# Antibody variants against toxin HicA

Target, toxin HicA: MGKREKLLKKILSGQSDYSISFSDLTNLLIFLGFKRRLKGSHNIFTKDGIIERINLQAEGSMAKGYQIKQIRKILTTYKFIINDDNE

Starting antibody Fv, numbered sequentially along each chain: VH: QVQLVQSGAEVKKPGSSVKVSCKASGYTLIYYYLHWVRQAPGQGLEWMGEIDPLFGDIDYNQRFKGRVTITADESTSTAYMELSSLRSEDTAVYYCARGMQDNPWALDIWGQGTLVTVSS VL: DIVMTQTPLSLSVTPGQPASISCRSSQSLVDINGNTGLHWYLQKPGQSPQLLIYEVSNRASGVPDRFSGSGSGTDFTLKISRVEAEDVGVYYCMQSYDITSTFGQGTKLEIK

Predicted starting complex, target first:
């Protein structure tokens, strides 16, 4: 099971929202086809066909738990999956 | 028709506060950043702050720190900017402006402006 | 704060002639993804500002193709290939690279 698939499952499970690496999360979103825009510490991720934006702030090494909850809602609503070579 | 409609002009005394409203219509408020920008008479544009209404995240221009409060109310599709401890140099037209969906800091829709006059 | 310096501050142009406005930032506006947070606005007399160009060179919806933007790093240019009477107003550049956005001083364009 690939690193990105493990992270996606971790986010969807909802059990580790306060222990998700910021850099790993941003890399996952880029892999899922989101475009990244920056202002100061704000990281905005958008994707064609998704009206909601994902707003992450770069503070320390971790993503904020409430941001993970919002990301999970988007990933569930639009039914994201990963078919990695190591599935 | 996408638009931002602001509350009317106000005349205030030094030391008081003003709260300007900005009602969004033709689009869903929470899916777009909202910014506040002011313009003193005969002067250029000054960015005051921004809000992401979906998450409630707010950033202020440091020169207004402690005096400006930006809020948004999804149920009324209305954003607010409150400026406290008013001084004569706060006399300006105050604009709300929407950021683009995929570029939140490019301001694609602007309100009509609200003149706030601070006079002793 | 990032200082945005516009030149010229005033410009008088014969109708049908080109115009060029420069904007210089006190530091690079290019982020780690290669995106550049530089935007242009026009404020026509008595009106609210309107977006012309975002991220250096992208025309906003409804903006005529006689408007173009270019530049990189700290040096940016707005060009109007053929000035028309409706182009009168004050042009502002704006950076969104820093947490605090800032505008240039404005360039007033008039028809002579």

All structures here are computer models, and the binding effects are predicted from them rather than measured.

## 1. Heavy-chain F55W

Does heavy-chain F55W make the starting antibody stickier to the target?

Prediction: Yes, stickier. In CDR-H2, phenylalanine rests against target N55 and Q70. Tryptophan keeps both, reaches target I54 and Q67, and hydrogen-bonds to the backbone of target R53. A broader ring that also donates a hydrogen bond probably suits this partly polar surface. This mutant becomes the parent, the design on which further swaps are made.

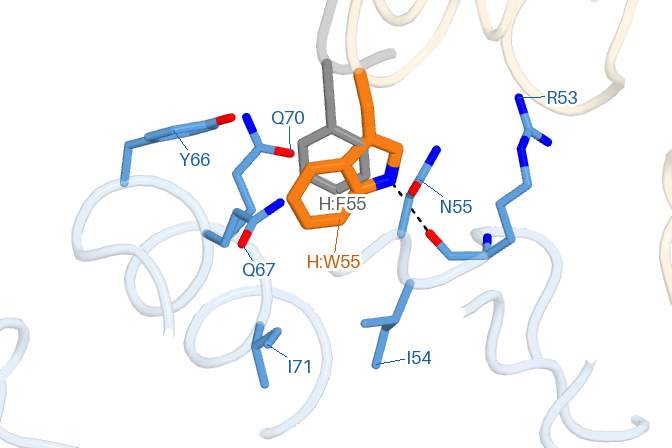
Heavy-chain F55W, with the old side chain gray, the new one orange, and target residues including R53, I54, N55 and Q70 blue. In every panel, a dashed line is a polar contact in that particular model; the text counts only contacts that most of the models share.

## 2. Heavy-chain L54D

Would heavy-chain L54D hurt the antibody's grip?

Prediction: No, binding should hold steady. The CDR-H2 leucine lies against target E52, whereas aspartate only grazes target R53. A hydrogen bond from heavy-chain D57 to target N55 also disappears. Neither lost contact appears essential, and the parent is kept.

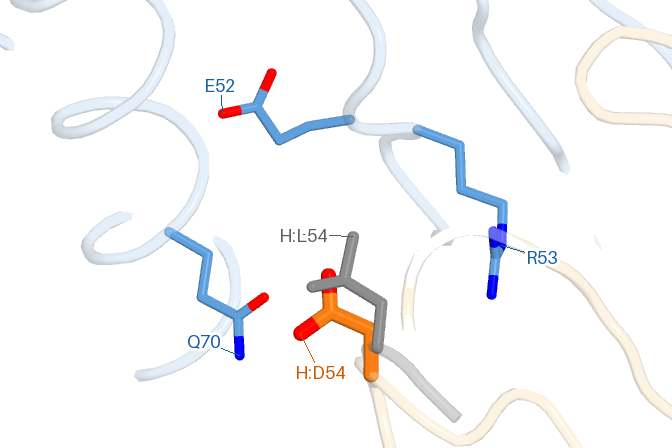
Heavy-chain L54D beside target E52, R53 and Q70.

## 3. Heavy-chain I30F

What is the net effect on binding when the parent takes heavy-chain I30F?

Prediction: No net effect. This CDR-H1 isoleucine hydrogen-bonds to target R53 through its backbone, and phenylalanine is left with only a faint contact there. The larger side chain finds nothing to settle against, which may be why it adds nothing. The swap is set aside.

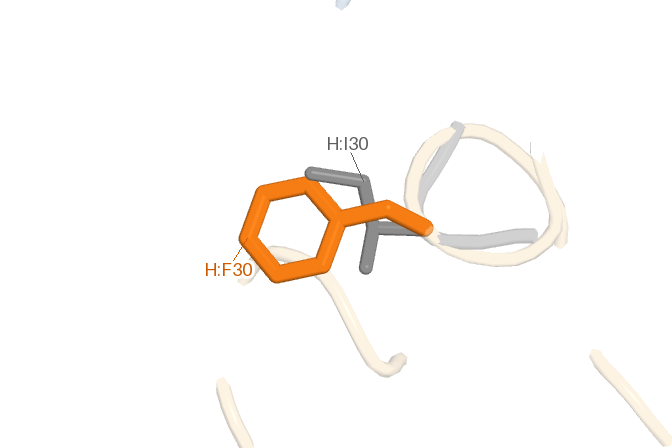
Heavy-chain I30F, with no target residue near enough to draw.

## 4. Heavy-chain W55H

Good or bad for binding: heavy-chain W55H?

Prediction: Neither good nor bad. Histidine preserves the hydrogen bond to the target R53 backbone and the contacts with target I54, N55 and Q70. It gives up target Q67 but leans on R53 and hydrogen-bonds to Q70. Histidine and tryptophan both have a ring NH that phenylalanine lacks, so that donor may matter more than size. The parent keeps tryptophan.

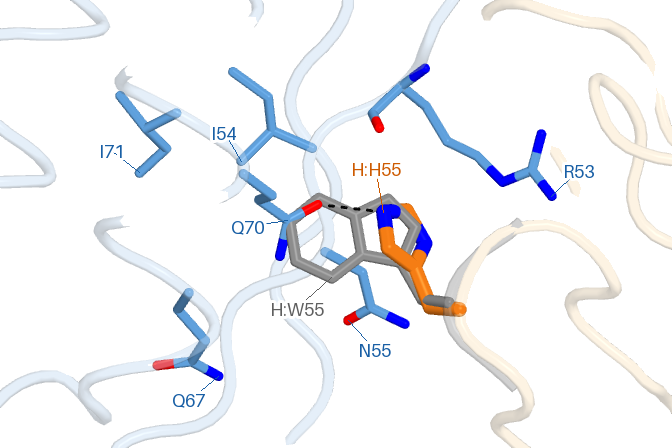
Heavy-chain W55H among target R53, I54, N55, Q67 and Q70.

## 5. Heavy-chain W105D

Does heavy-chain W105D make the antibody stickier?

Prediction: No, less sticky. The CDR-H3 tryptophan spreads over target R37, L38, K39 and I44. Aspartate reaches only K39, forming a salt bridge. Heavy-chain Y33 and P104 also leave target I44, and light-chain I99 loses its backbone hydrogen bond to target K39, although light-chain D31 gains a bond to the target L38 backbone. The new polar contacts apparently cannot make up for uncovering a hydrophobic patch, so tryptophan stays.

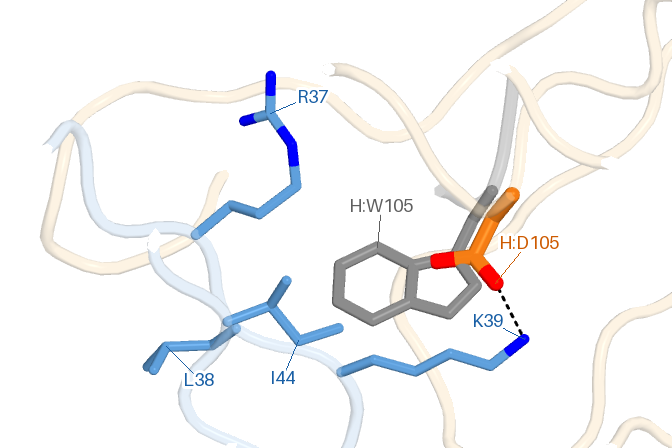
Heavy-chain W105D with target R37, L38, K39 and I44.

## 6. Heavy-chain W105F

Would heavy-chain W105F loosen the hold on the target?

Prediction: No, the hold should be much the same. Phenylalanine no longer reaches target R37 and L38 but still covers K39 and I44, while light-chain D31 gains a hydrogen bond to the target L38 backbone. A smaller aromatic ring seems sufficient here. The parent is unchanged.

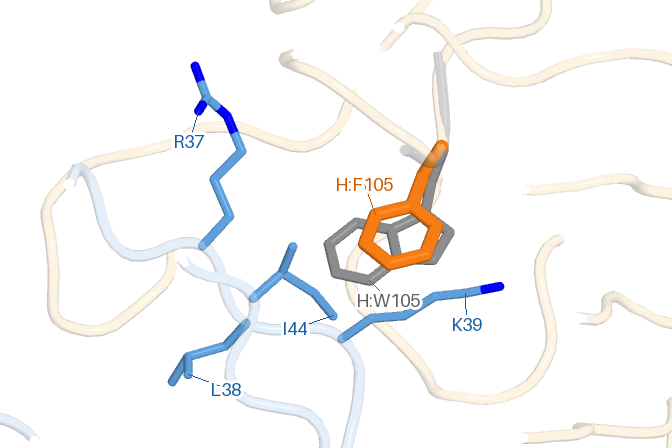
Heavy-chain W105F beside target R37, L38, K39 and I44.

## 7. Heavy-chain E50Q

How does binding change overall with heavy-chain E50Q?

Prediction: No net change. The CDR-H2 glutamate touches target K39 and forms a salt bridge with it, while neutral glutamine offers a hydrogen bond. Heavy-chain W55 slips off target Q67, and heavy-chain W105 off target R37 and L38. A polar partner for the lysine appears adequate even without a charge. Glutamate is retained.

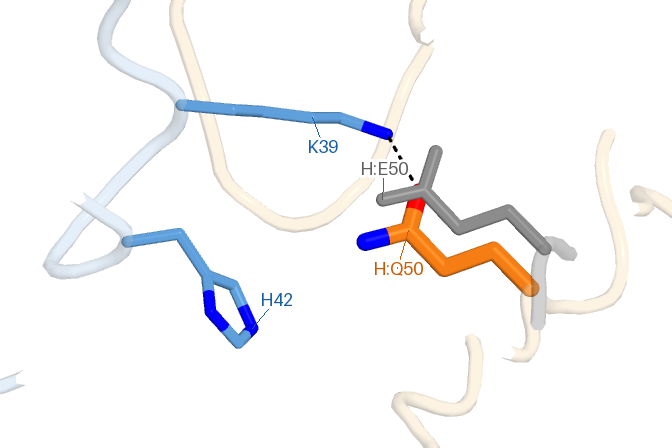
Heavy-chain E50Q near target K39 and H42.

## 8. Heavy-chain Q101L

Is heavy-chain Q101L good or bad for binding?

Prediction: Neither. Glutamine in CDR-H3 hydrogen-bonds to the target backbone at loop residues I50 and I51. Leucine instead makes a nonpolar contact with I51, and the backbone bond from heavy-chain I30 to target R53 is lost. Hydrophobic contact may roughly offset the missing hydrogen bonds. The swap is not carried forward.

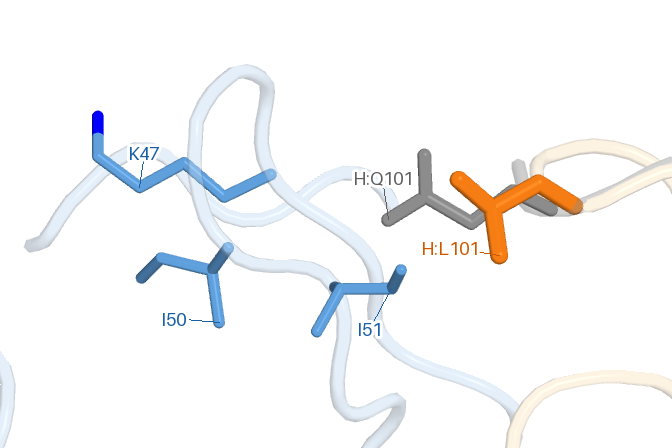
Heavy-chain Q101L with target K47, I50 and I51.

## 9. Heavy-chain Y33I

Is the antibody stickier with heavy-chain Y33I?

Prediction: Yes, stickier. The CDR-H1 tyrosine contacts target I44 and R53 and hydrogen-bonds to target N55. Isoleucine keeps only the R53 contact, and heavy-chain E50 fits less closely against target K39. These losses do not explain the gain, though a compact side chain might sit here with less strain. This mutant becomes the parent, carrying heavy-chain F55W+Y33I.

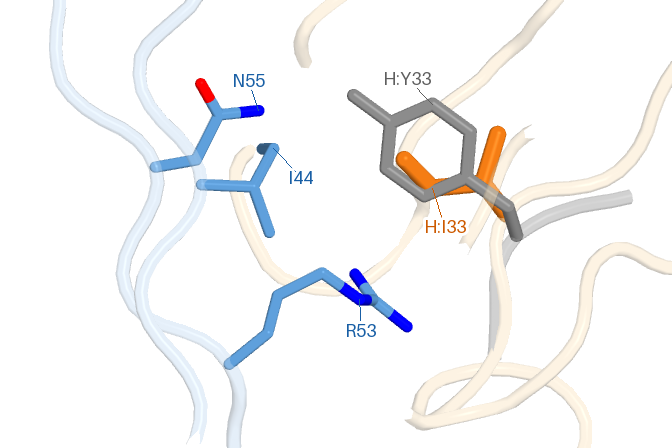
Heavy-chain Y33I beside target I44, R53 and N55.

## 10. Heavy-chain D52E

Would heavy-chain D52E hurt the grip on the target?

Prediction: Yes, it would weaken binding. Either acid at this CDR-H2 position forms a salt bridge with target R53 and a hydrogen bond with target N55. With glutamate, however, heavy-chain I30 and I33 lose their contacts with target R53, and heavy-chain W55 leaves target I54. The extra methylene probably nudges these neighbours out of place. Aspartate stays.

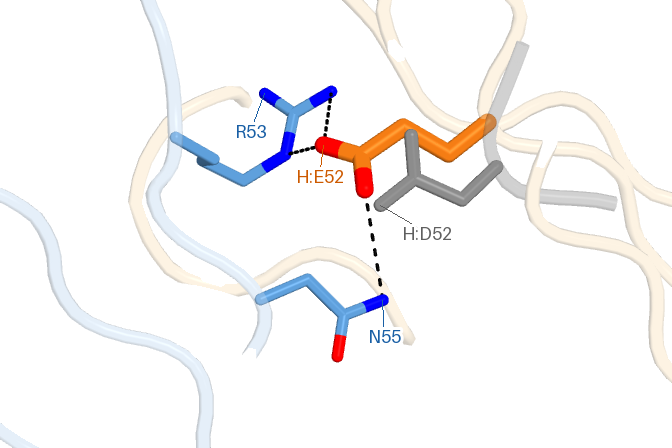
Heavy-chain D52E with target R53 and N55.

## 11. Heavy-chain W105F

What is the net effect of heavy-chain W105F now that the parent has heavy-chain I33?

Prediction: No net effect. Phenylalanine again covers target K39 and I44 while giving up R37 and L38. Elsewhere, heavy-chain W55 reaches target L56, and the heavy-chain D102 backbone hydrogen-bonds to target R37. The smaller ring thus seems acceptable in both backgrounds, but the parent keeps tryptophan.

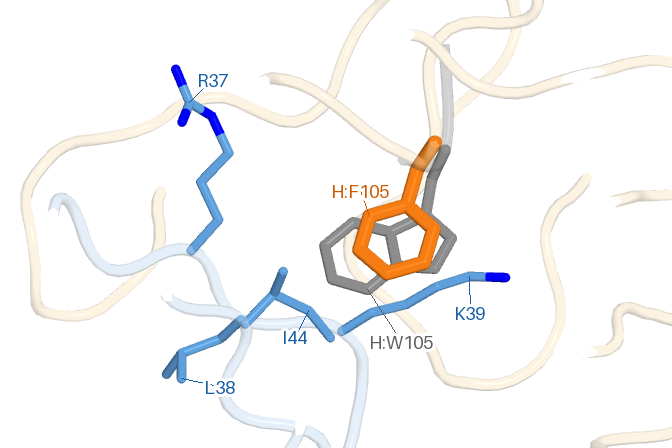
Heavy-chain W105F among target R37, L38, K39 and I44.

## 12. Light-chain S101T

Good or bad for binding: light-chain S101T?

Prediction: Neither good nor bad. Serine in CDR-L3 hydrogen-bonds to target K39, and threonine does the same. Both offer a hydroxyl on a short side chain, and there appears to be room for the added methyl group. Serine remains in the parent.

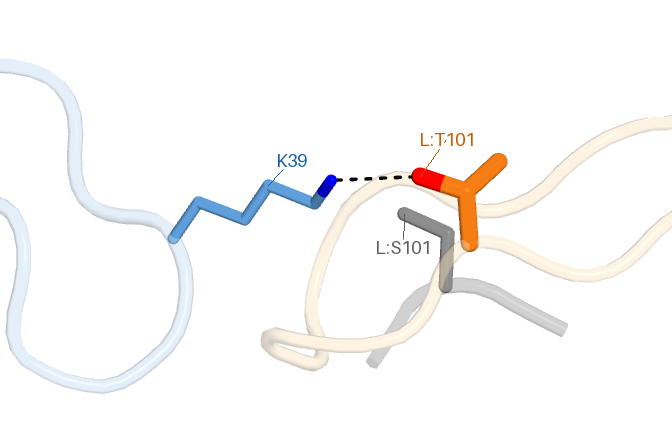
Light-chain S101T next to target K39.

## 13. Heavy-chain D57S

Does heavy-chain D57S make the antibody stickier to HicA?

Prediction: Yes, stickier. The CDR-H2 aspartate touches target H42 and hydrogen-bonds to target N55 and Q57, while serine keeps only the N55 bond. Heavy-chain W55 gains target L56 and the heavy-chain D102 backbone bonds to target R37, which heavy-chain W105 releases. The benefit may come from these shifts, or from serine shedding water more easily than a charged group. The new parent carries heavy-chain F55W+Y33I+D57S.

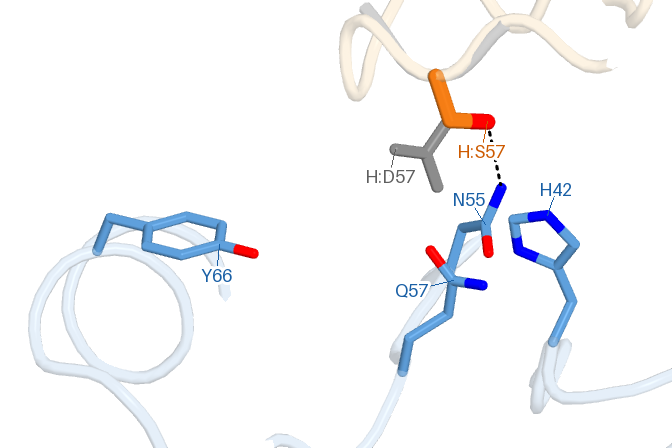
Heavy-chain D57S with target H42, N55, Q57 and Y66.

## 14. Light-chain I99E

Would light-chain I99E weaken the antibody's hold?

Prediction: No, binding should stay level. This CDR-L3 position hydrogen-bonds to target K39 through its backbone with either residue. Glutamate also touches target G40 and bonds to the backbone of target S41, but the cost of drawing a charge out of water may cancel those additions. The parent stands.

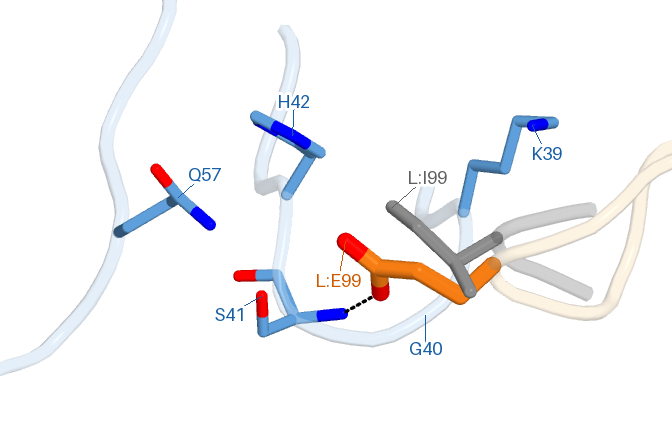
Light-chain I99E near target K39, G40, S41 and H42.

## 15. Heavy-chain P104I

What is the net effect on binding of giving the parent heavy-chain P104I?

Prediction: A net loss. Proline sits against target I44, whereas isoleucine merely brushes target R37. Heavy-chain N103 picks up target R37 and I44, and light-chain N33 bonds to the target R36 backbone. However, heavy-chain Q101 loses its bond to target I50 and its close fit against I51, and heavy-chain D102 loses its bond to target R37. Proline's rigid ring probably holds CDR-H3 in shape, and it is kept.

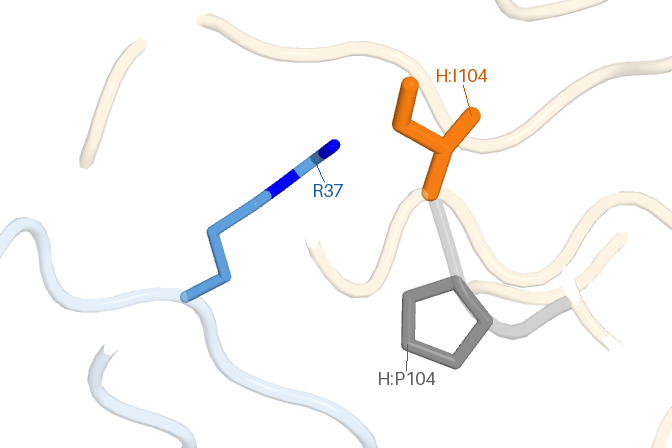
Heavy-chain P104I near target R37, with the old antibody laid onto the new pose.

## 16. Light-chain S101H

Is light-chain S101H good or bad for binding?

Prediction: Bad, by a large margin. Histidine keeps serine's hydrogen bond to target K39 and also presses against that lysine. Heavy-chain D59 gains a salt bridge to it, and light-chain I99 closes on target K39 and G40. Yet light-chain Y97 loses its backbone-to-backbone bond with target G40, and light-chain E55 fits less closely against target R37. Since threonine is tolerated, the bulky ring likely crowds the lysine's site and distorts its surroundings. Serine stays.

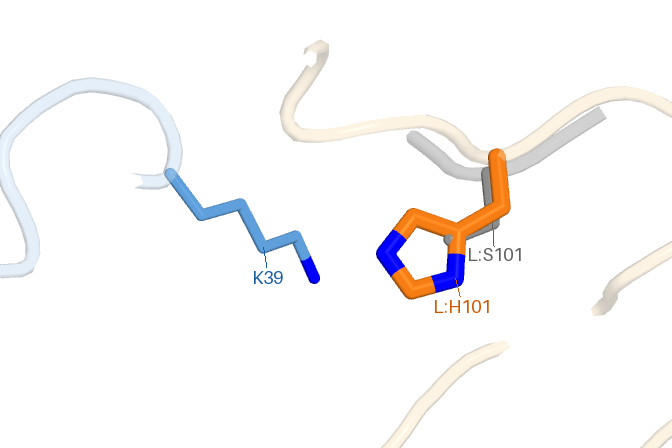
Light-chain S101H beside target K39.

## 17. Heavy-chain Y31R

Does heavy-chain Y31R give a stickier antibody?

Prediction: No, a less sticky one. The CDR-H1 tyrosine lies across target I51 and E52. Arginine keeps I51 and the backbone hydrogen bond to target R53, but loses E52 despite their opposite charges. Heavy-chain Q101 loosens from target I50 and I51, and target R37 trades close contact with light-chain E55 for heavy-chain W105. A flat ring seems to fit this target loop better than a flexible, charged chain. The swap is dropped.

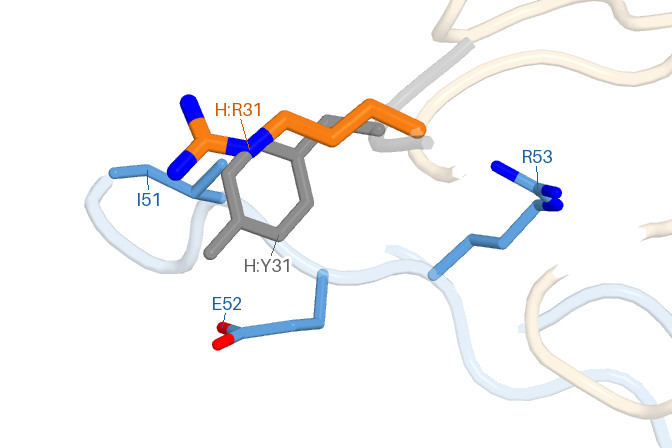
Heavy-chain Y31R with target I51, E52 and R53.

## 18. Heavy-chain Y31D

Would heavy-chain Y31D hurt the antibody's grip?

Prediction: Yes, it would weaken binding. Aspartate keeps tyrosine's contact with target I51 and its backbone bond to target R53, but loses target E52, while heavy-chain W105 regains target R37. Repulsion from E52 could contribute, though arginine's similar result points to the missing ring as the shared cause. The parent keeps tyrosine.

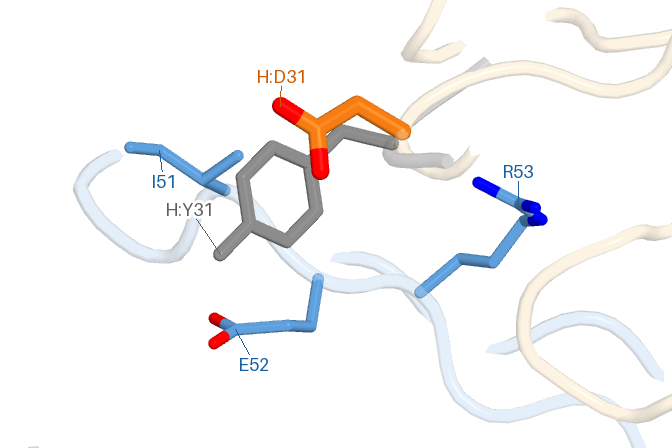
Heavy-chain Y31D beside target I51, E52 and R53.

## Which design ranks highest?

The heavy-chain Y33I+F55W+D57S mutant is predicted to bind far better than the starting antibody, with moderate confidence in its modelled interface.

Its sequence: VH: QVQLVQSGAEVKKPGSSVKVSCKASGYTLIYYILHWVRQAPGQGLEWMGEIDPLWGSIDYNQRFKGRVTITADESTSTAYMELSSLRSEDTAVYYCARGMQDNPWALDIWGQGTLVTVSS VL: DIVMTQTPLSLSVTPGQPASISCRSSQSLVDINGNTGLHWYLQKPGQSPQLLIYEVSNRASGVPDRFSGSGSGTDFTLKISRVEAEDVGVYYCMQSYDITSTFGQGTKLEIK

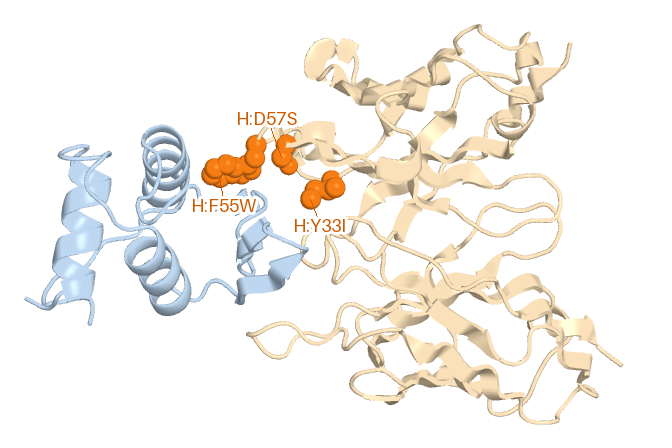
The whole final complex, with the target pale blue, the antibody pale orange, and side chains that differ from the start as orange spheres.

## What does HicA want from a binder?

Along target I51 to L56 and nearby helix residue Q70, the predictions favor tyrosine at heavy-chain 31 and a hydrogen-bonding ring, tryptophan or histidine, at heavy-chain 55. Around target R53 and N55 they favor compact side chains: isoleucine at heavy-chain 33, aspartate at 52 and serine at 57.

Around target K39 and I44, they favor an aromatic ring at heavy-chain 105, proline at heavy-chain 104 and a small hydroxyl side chain at light-chain 101. Glutamate or glutamine serves at heavy-chain 50. Heavy-chain 30, 54 and 101 and light-chain 99 each tolerate the one swap tried.

The predictions argue against replacing the rings at heavy-chain 31 or 105 with the charged residues tried, lengthening the acid at heavy-chain 52, removing the CDR-H3 proline and, above all, putting a bulky ring at light-chain 101. Added contacts alone do not ensure better predicted binding, since a side chain also seems to need to fit without crowding its neighbours.